# Fitting a nanobody to the helical face of a phage-related protein

A glycine sat in the middle of the binding site, leaving a bare patch of helix beside a phenylalanine and one turn from an aspartate. It belonged to the target, a phage-related protein from Pseudomonadota.

Target sequence: MKRIEFRGTALVDLRDFPQSIKRDAGFQLDKVQNGLPPDDFKPMKTIGAGVVELRVRDESGAFRVVYVAKFESAIYLLHCFQKKTPKGRQA

Starting nanobody: QVQLQESGGGLVQAGGSLRLSCTTSGFTEGINPISWFRQAPGEEREFVGAIRWILEFTDYADSVKGRFTISRDNAKNTFYLQMNSLKTEDTAVYYCAKPRNGRGMRNPGGYMYWGQGTQVTVSS

All structures and binding outcomes here were computed, and none was measured in an experiment. Numbering runs sequentially along each chain rather than by an antibody scheme.

At the start, the nanobody's Ile31, in its CDR1 loop, rested against that glycine, Gly26, and target Ile4 and Leu29. Its CDR2 loop met the target between Phe6 and Asp30. Each trial mutated the current lead, meaning the best nanobody so far.

## Trial 1: Leu55→Val

Leu55 in CDR2 lay against target Leu14 and made a backbone hydrogen bond to Lys22. Valine was predicted to impair binding severely. No reliable pose emerged, perhaps because the shorter side chain supported this loop arrangement poorly.

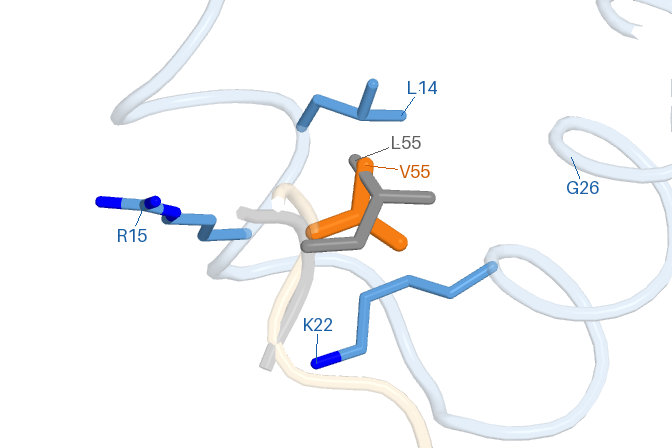
Leu55→Val, with the old side chain gray, the new one orange, and target Leu14, Arg15, Lys22 and Gly26 blue. Throughout, dashed lines are the polar contacts of just the one model drawn; the text goes by what most predictions agree on, which may be fewer bonds.

## Trial 2: Asn32→Phe and Gly102→Pro

Asn32 in CDR1 brushed target Met1, Asp30 and Gln33, while Gly102 in CDR3 grazed Asp30. The double mutant was a far poorer predicted binder. It could not be placed with confidence, and either added bulk or a stiffened backbone may have been responsible.

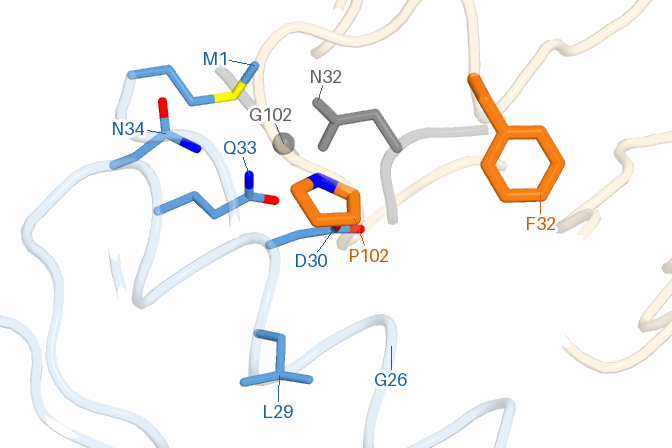
Asn32→Phe and Gly102→Pro, laid onto the earlier pose near target Met1, Asp30 and Gln33.

## Trial 3: Trp53→Ser and Leu55→Ile

In CDR2, Trp53 scarcely reached target Arg15, and Leu55 contacted Leu14 and Lys22. Together the mutations were predicted to improve binding, giving a new lead.

Ser53 made no lasting contact, and Ile55 kept leucine's interactions. Ile31 gained contact with target Asp30, and Phe57 with target Lys22. The loop may have settled more snugly, though neither mutation could be credited alone.

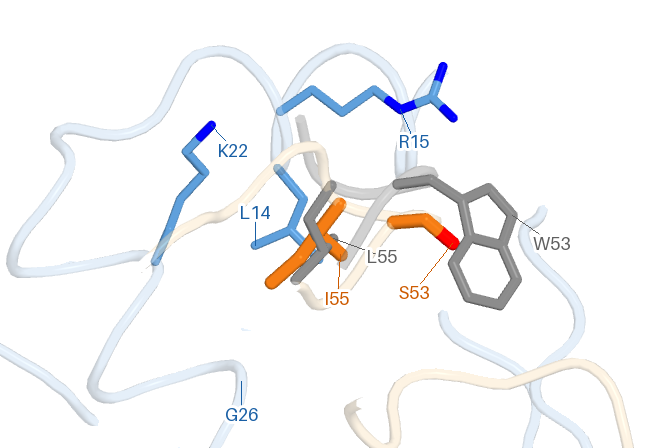
Trp53→Ser and Leu55→Ile near target Leu14, Arg15 and Lys22.

## Trial 4: Gly30→Asn

The nanobody's Gly30, in CDR1, skimmed target Gln33. Asparagine made a better predicted binder and was carried forward. It too only skimmed Gln33, while Asn32 lost contact with target Met1 and Arg52 lost a hydrogen bond to target Gly26. These contacts did not explain the gain.

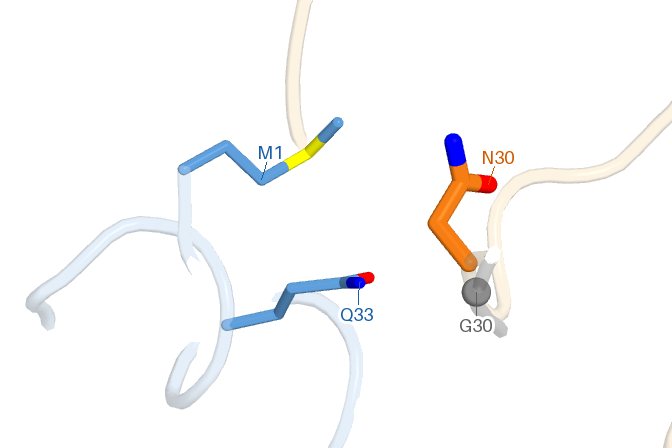
Gly30→Asn beside target Met1 and Gln33.

## Trial 5: Ile55→Val

Ile55 nestled against target Leu14 and Lys22, with a backbone hydrogen bond to the latter. Trimming it to valine gave a much poorer predicted binder. Only the Leu14 contact survived, suggesting that in this pose the extra carbon helped seat the loop against Lys22.

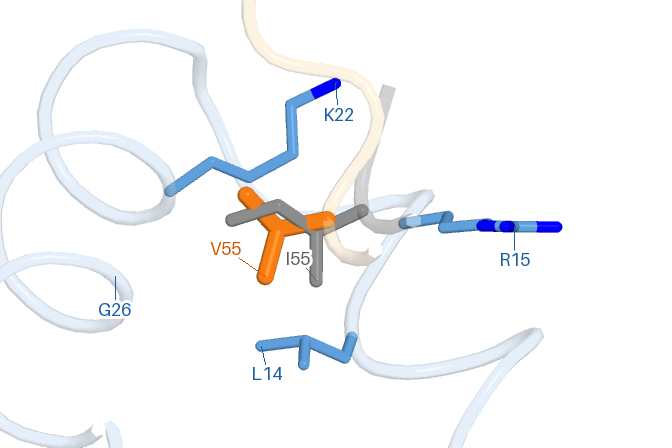
Ile55→Val among target Leu14, Arg15 and Lys22.

## Trial 6: Arg52→His and Arg103→Met

Arg52 in CDR2 covered target Gly26 and formed a salt bridge with Asp30, while Arg103 in CDR3 brushed target Phe27. Replacing both was predicted to impair binding sharply. No dependable pose remained. Histidine may have given up the salt bridge without compensating packing, but its effect was not isolated.

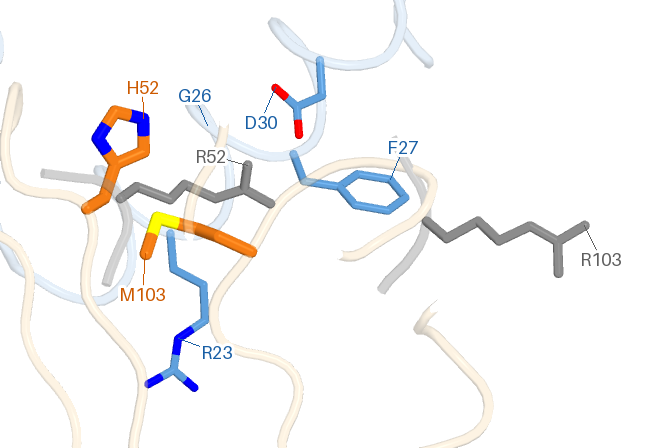
Arg52→His and Arg103→Met near target Gly26, Phe27 and Asp30.

## Trial 7: Ile55→Glu

In the current lead, Ile55 still leaned on target Leu14 and Lys22. The glutamate variant was a far poorer predicted binder. It had no trustworthy pose, probably because burying a charge against leucine is costly, even with a lysine nearby.

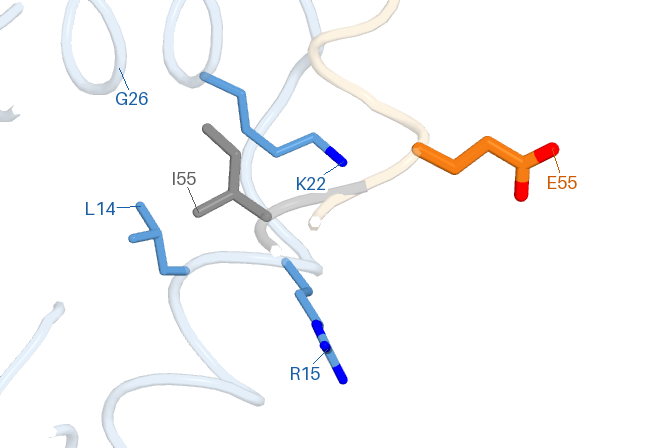
Ile55→Glu, laid onto the earlier pose near target Leu14 and Lys22.

## Trial 8: Asn32→Tyr and Gly102→Val

Asn32 now hydrogen-bonded to target Asp30, and Gly102 lightly touched target Phe27, Asp30, Lys31 and Asn34. This pair was predicted to impair binding heavily. As in trial 2, the pose became uncertain, hinting that at least one position had little room to spare.

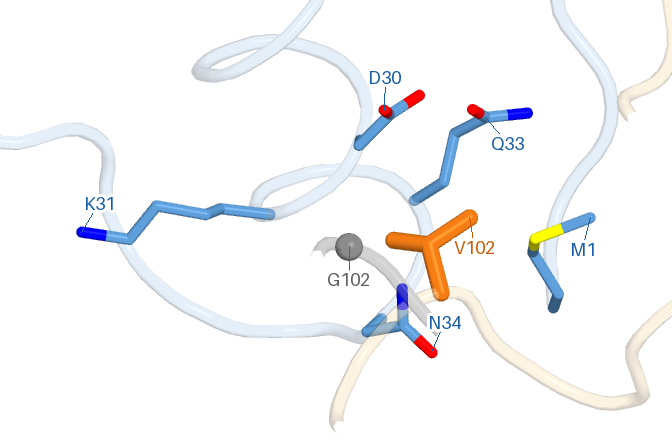
Gly102→Val near target Asp30, Lys31 and Asn34.

## Trial 9: Arg52→Ile

Arg52 lay across target Gly26 and paired its charge with Asp30. Isoleucine was predicted to improve binding, and this variant became the current lead.

The salt bridge disappeared and the nanobody shifted, setting Ile52 against target Gly26 and Phe27. Its Pro33 also reached Phe27, and its Glu29 met target Gln33 while coming close to the like-charged Asp30. A compact hydrocarbon over the bare glycine probably offered more than the salt bridge had.

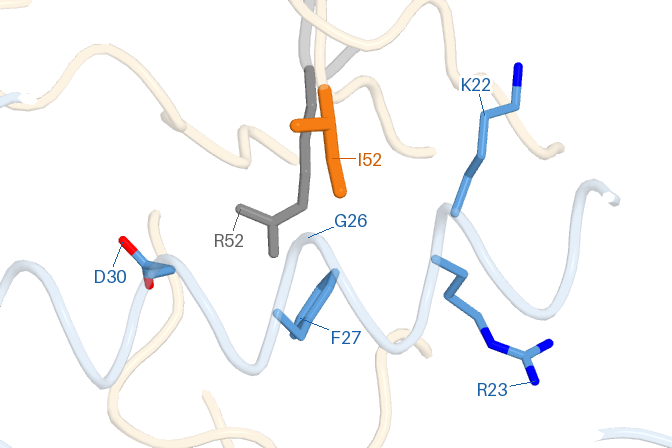
Arg52→Ile beside target Gly26, Phe27 and Asp30.

## Trial 10: Ile55→Val

In the shifted pose, Ile55 retained its contacts with target Leu14 and Lys22. Valine left predicted binding about the same, and the lead kept isoleucine.

Val55 touched both residues but lacked the backbone hydrogen bond. Ile52 gained target Arg23, while Ile31, Ile54 and Phe57 lost target Gly26, Leu11 and Lys22, respectively. The new pose apparently tolerated a mutation that had been costly in trial 5.

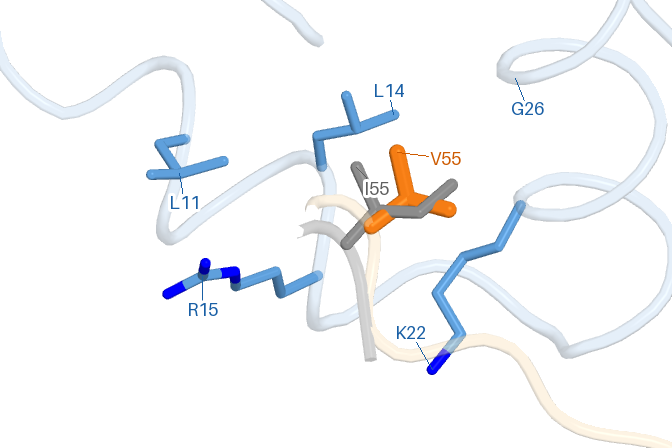
Ile55→Val near target Leu11, Leu14 and Lys22.

## Trial 11: Glu56→Asp

Glu56 in CDR2 lay along target Arg15, forming a salt bridge with it and a backbone hydrogen bond to Lys22. Predicted binding hardly changed with aspartate, which was not adopted. Only the salt bridge was lost, so it probably contributed little.

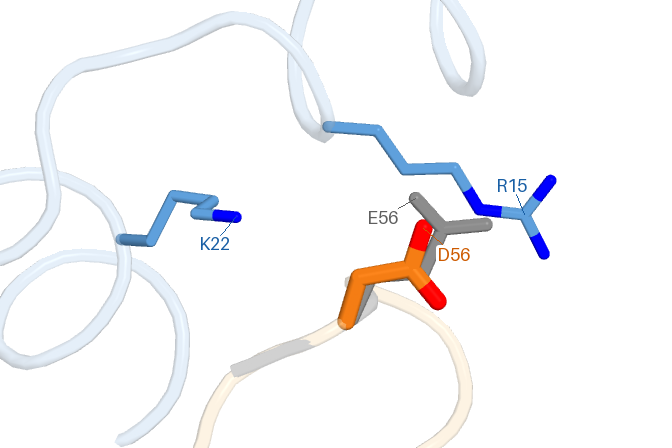
Glu56→Asp with target Arg15 and Lys22.

## Trial 12: Ile52→His

Ile52 spanned target Gly26 and Phe27. Histidine made a far poorer predicted binder. It touched only Gly26, while the nanobody's Glu29 drew away from target Asp30 and Gln33, and its Asn30 from target Arg3. The polar ring likely fitted this hydrophobic patch badly.

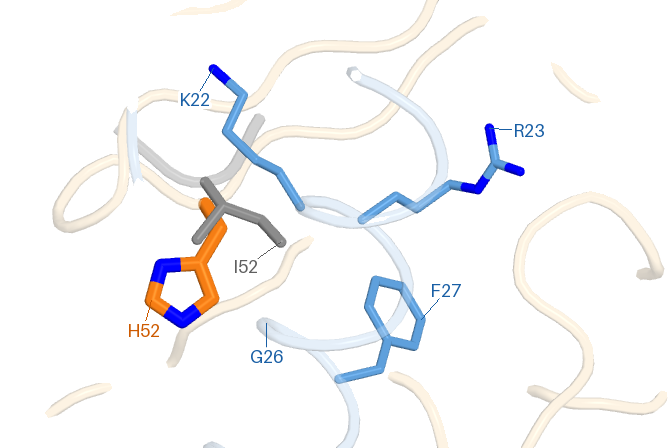
Ile52→His beside target Gly26 and Phe27.

## Trial 13: Asn30→Gly and Thr58→Val

Asn30 now rested on target Arg3 and Ile4 and hydrogen-bonded to the Ile4 backbone. Thr58 in CDR2 made a backbone hydrogen bond to target Gln19. The combination was a better predicted binder and took over as the lead.

Val58 kept that bond, while Gly30 only grazed target Ile4 and Gln33. Thr28 gained target Met1 and Arg3, and Glu29 moved away from target Asp30 to bond backbone to backbone with Ile4. Glu29 and Ile31 lost packing against Gln33. Glycine's flexibility may have let CDR1 align with the target's strand, although valine could also have contributed.

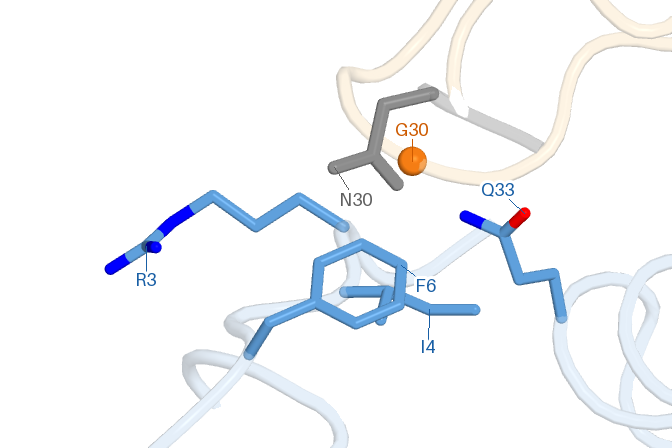
Asn30→Gly near target Arg3, Ile4 and Gln33.

## Trial 14: Ile52→Arg and Asp59→Asn

Ile52 covered target Gly26 and Phe27, while Asp59 in CDR2 just reached target Gln19. These mutations were predicted to impair binding greatly.

Arginine restored the Asp30 salt bridge but lost Phe27, and Asn59 had no stable contact. Asn101 gained a backbone hydrogen bond to target Asn34, yet Thr28 and Glu29 let go of target Met1, Arg3 and Ile4. As trial 9 suggested, the salt bridge seemed a poor trade for packing.

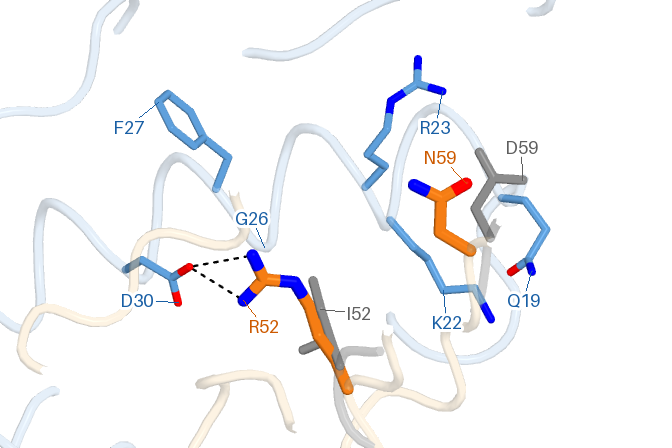
Ile52→Arg and Asp59→Asn with target Gln19, Gly26, Phe27 and Asp30.

## Trial 15: Pro99→Arg

Pro99 in CDR3 sat against target Phe27. With arginine there, the nanobody was a much poorer predicted binder. Arg99 still touched the ring, but Pro33 lost target Phe27 and Asp30, and Glu29 lost its bond to target Ile4. The long side chain may have displaced CDR1.

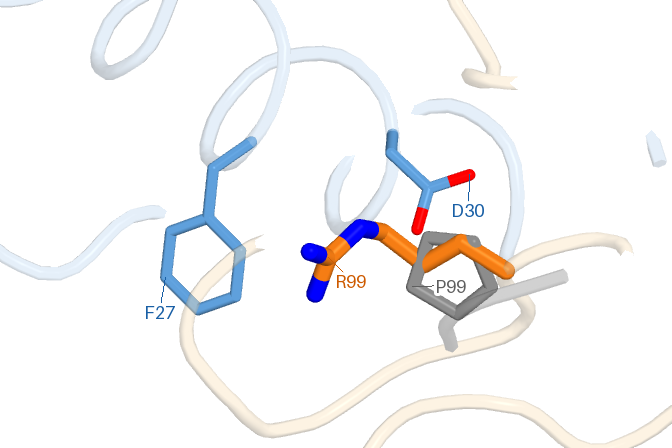
Pro99→Arg beside target Phe27 and Asp30.

## Trial 16: Glu29→Ser and Pro33→Ala

In CDR1, Glu29 made backbone hydrogen bonds to target Ile4 and Gln33, and Pro33 pressed against target Phe27 and Asp30. The pair was predicted to impair binding. Serine kept the bonds, but alanine lost Asp30, and Arg100 lost target Asn34. Removing the proline ring was a plausible cause, though untested alone.

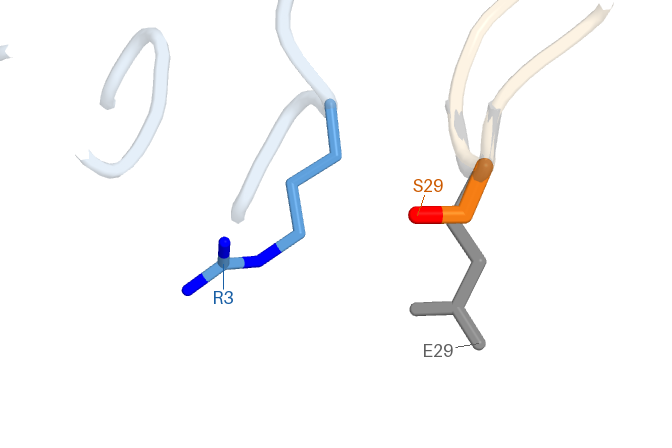
Glu29→Ser near target Arg3.

## Trial 17: Ser35→Thr

Ser35 in CDR1 lay at the fringe of target Phe27. Threonine made no real difference to predicted binding and was not kept. Its contact was equally faint, so the added methyl group presumably found little to do.

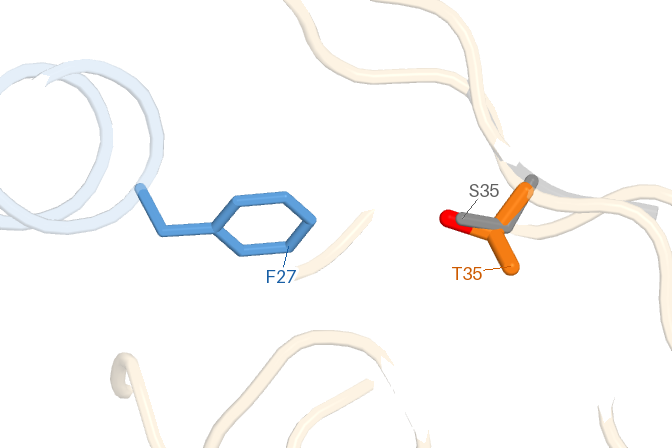
Ser35→Thr near target Phe27.

## Trial 18: Ile31→Leu and Pro99→His

Ile31 fitted among target Ile4, Gly26 and Leu29, with a backbone hydrogen bond to Gln33, while Pro99 met target Phe27. The result was a far poorer predicted binder. Both replacements kept those contacts, but Thr28 lost target Met1, and Glu29 lost its bonds to Ile4 and Gln33. Either change in shape could have nudged CDR1 off the strand.

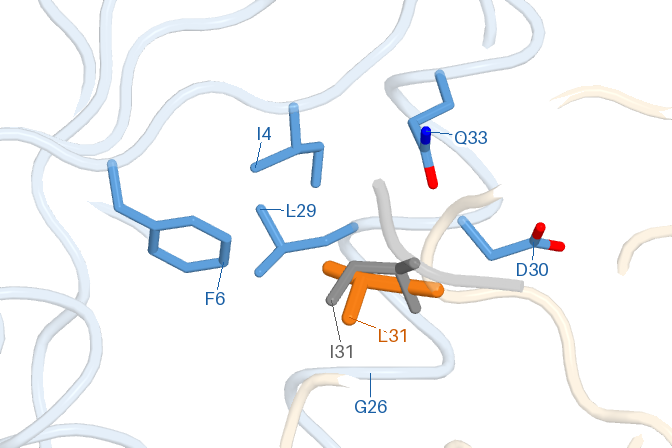
Ile31→Leu among target Ile4, Gly26 and Leu29.

## Trial 19: Ile52→Tyr and Asn101→Val

Ile52 rested on target Gly26 and Phe27, and Asn101 in CDR3 brushed target Lys31 and Leu36. Mutating both was predicted to impair binding severely. No convincing pose was found. Tyrosine may have been too large for the space over Gly26, though valine could have shared the blame.

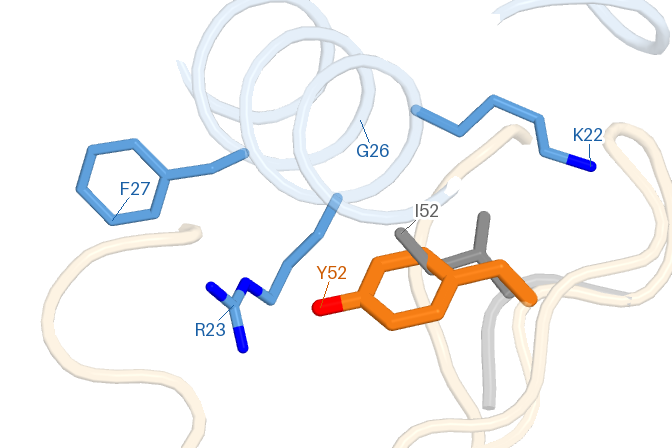
Ile52→Tyr near target Arg23, Gly26 and Phe27.

## The final design

The lead from trial 13 ranked highest and was a far better predicted binder than the start. It carried Arg52→Ile, Trp53→Ser, Leu55→Ile and Thr58→Val, with position 30 back at glycine, and its interface was modelled with confidence.

Final nanobody: QVQLQESGGGLVQAGGSLRLSCTTSGFTEGINPISWFRQAPGEEREFVGAIISIIEFVDYADSVKGRFTISRDNAKNTFYLQMNSLKTEDTAVYYCAKPRNGRGMRNPGGYMYWGQGTQVTVSS

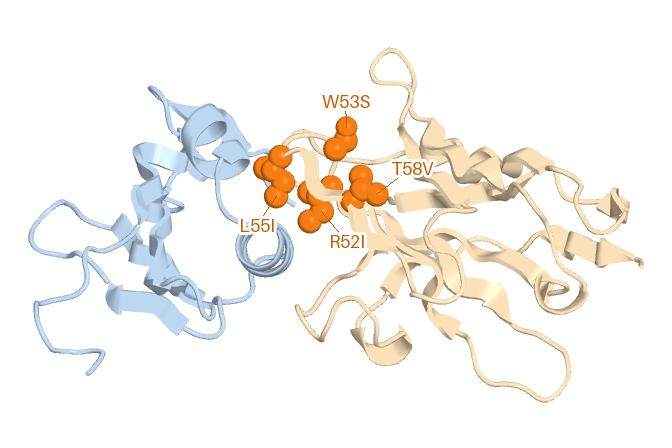
The final complex, with the target pale blue, the nanobody pale orange, and side chains that differ from the start as orange spheres.

## What this target wants from a binder

The predictions favored compact hydrophobic side chains around target Gly26 and Phe27: isoleucine at nanobody position 52, supported by Pro33 and Pro99. Position 55 needed an aliphatic side chain against target Leu14, with isoleucine dependable and valine tolerated only in the shifted pose. Ile31, Ile54 and Phe57 extended the hydrophobic surface.

At the edges, the preferred design had Gly30 in a CDR1 loop whose backbone bonded to target Ile4, and either acidic residue served at position 56, opposite target Arg15.

The predictions disfavored arginine or histidine at 52, glutamate at 55 and arginine at 99, as well as enlarging 32 and 102 together. Overall, they favored close packing and well-seated loops over the salt bridges tested.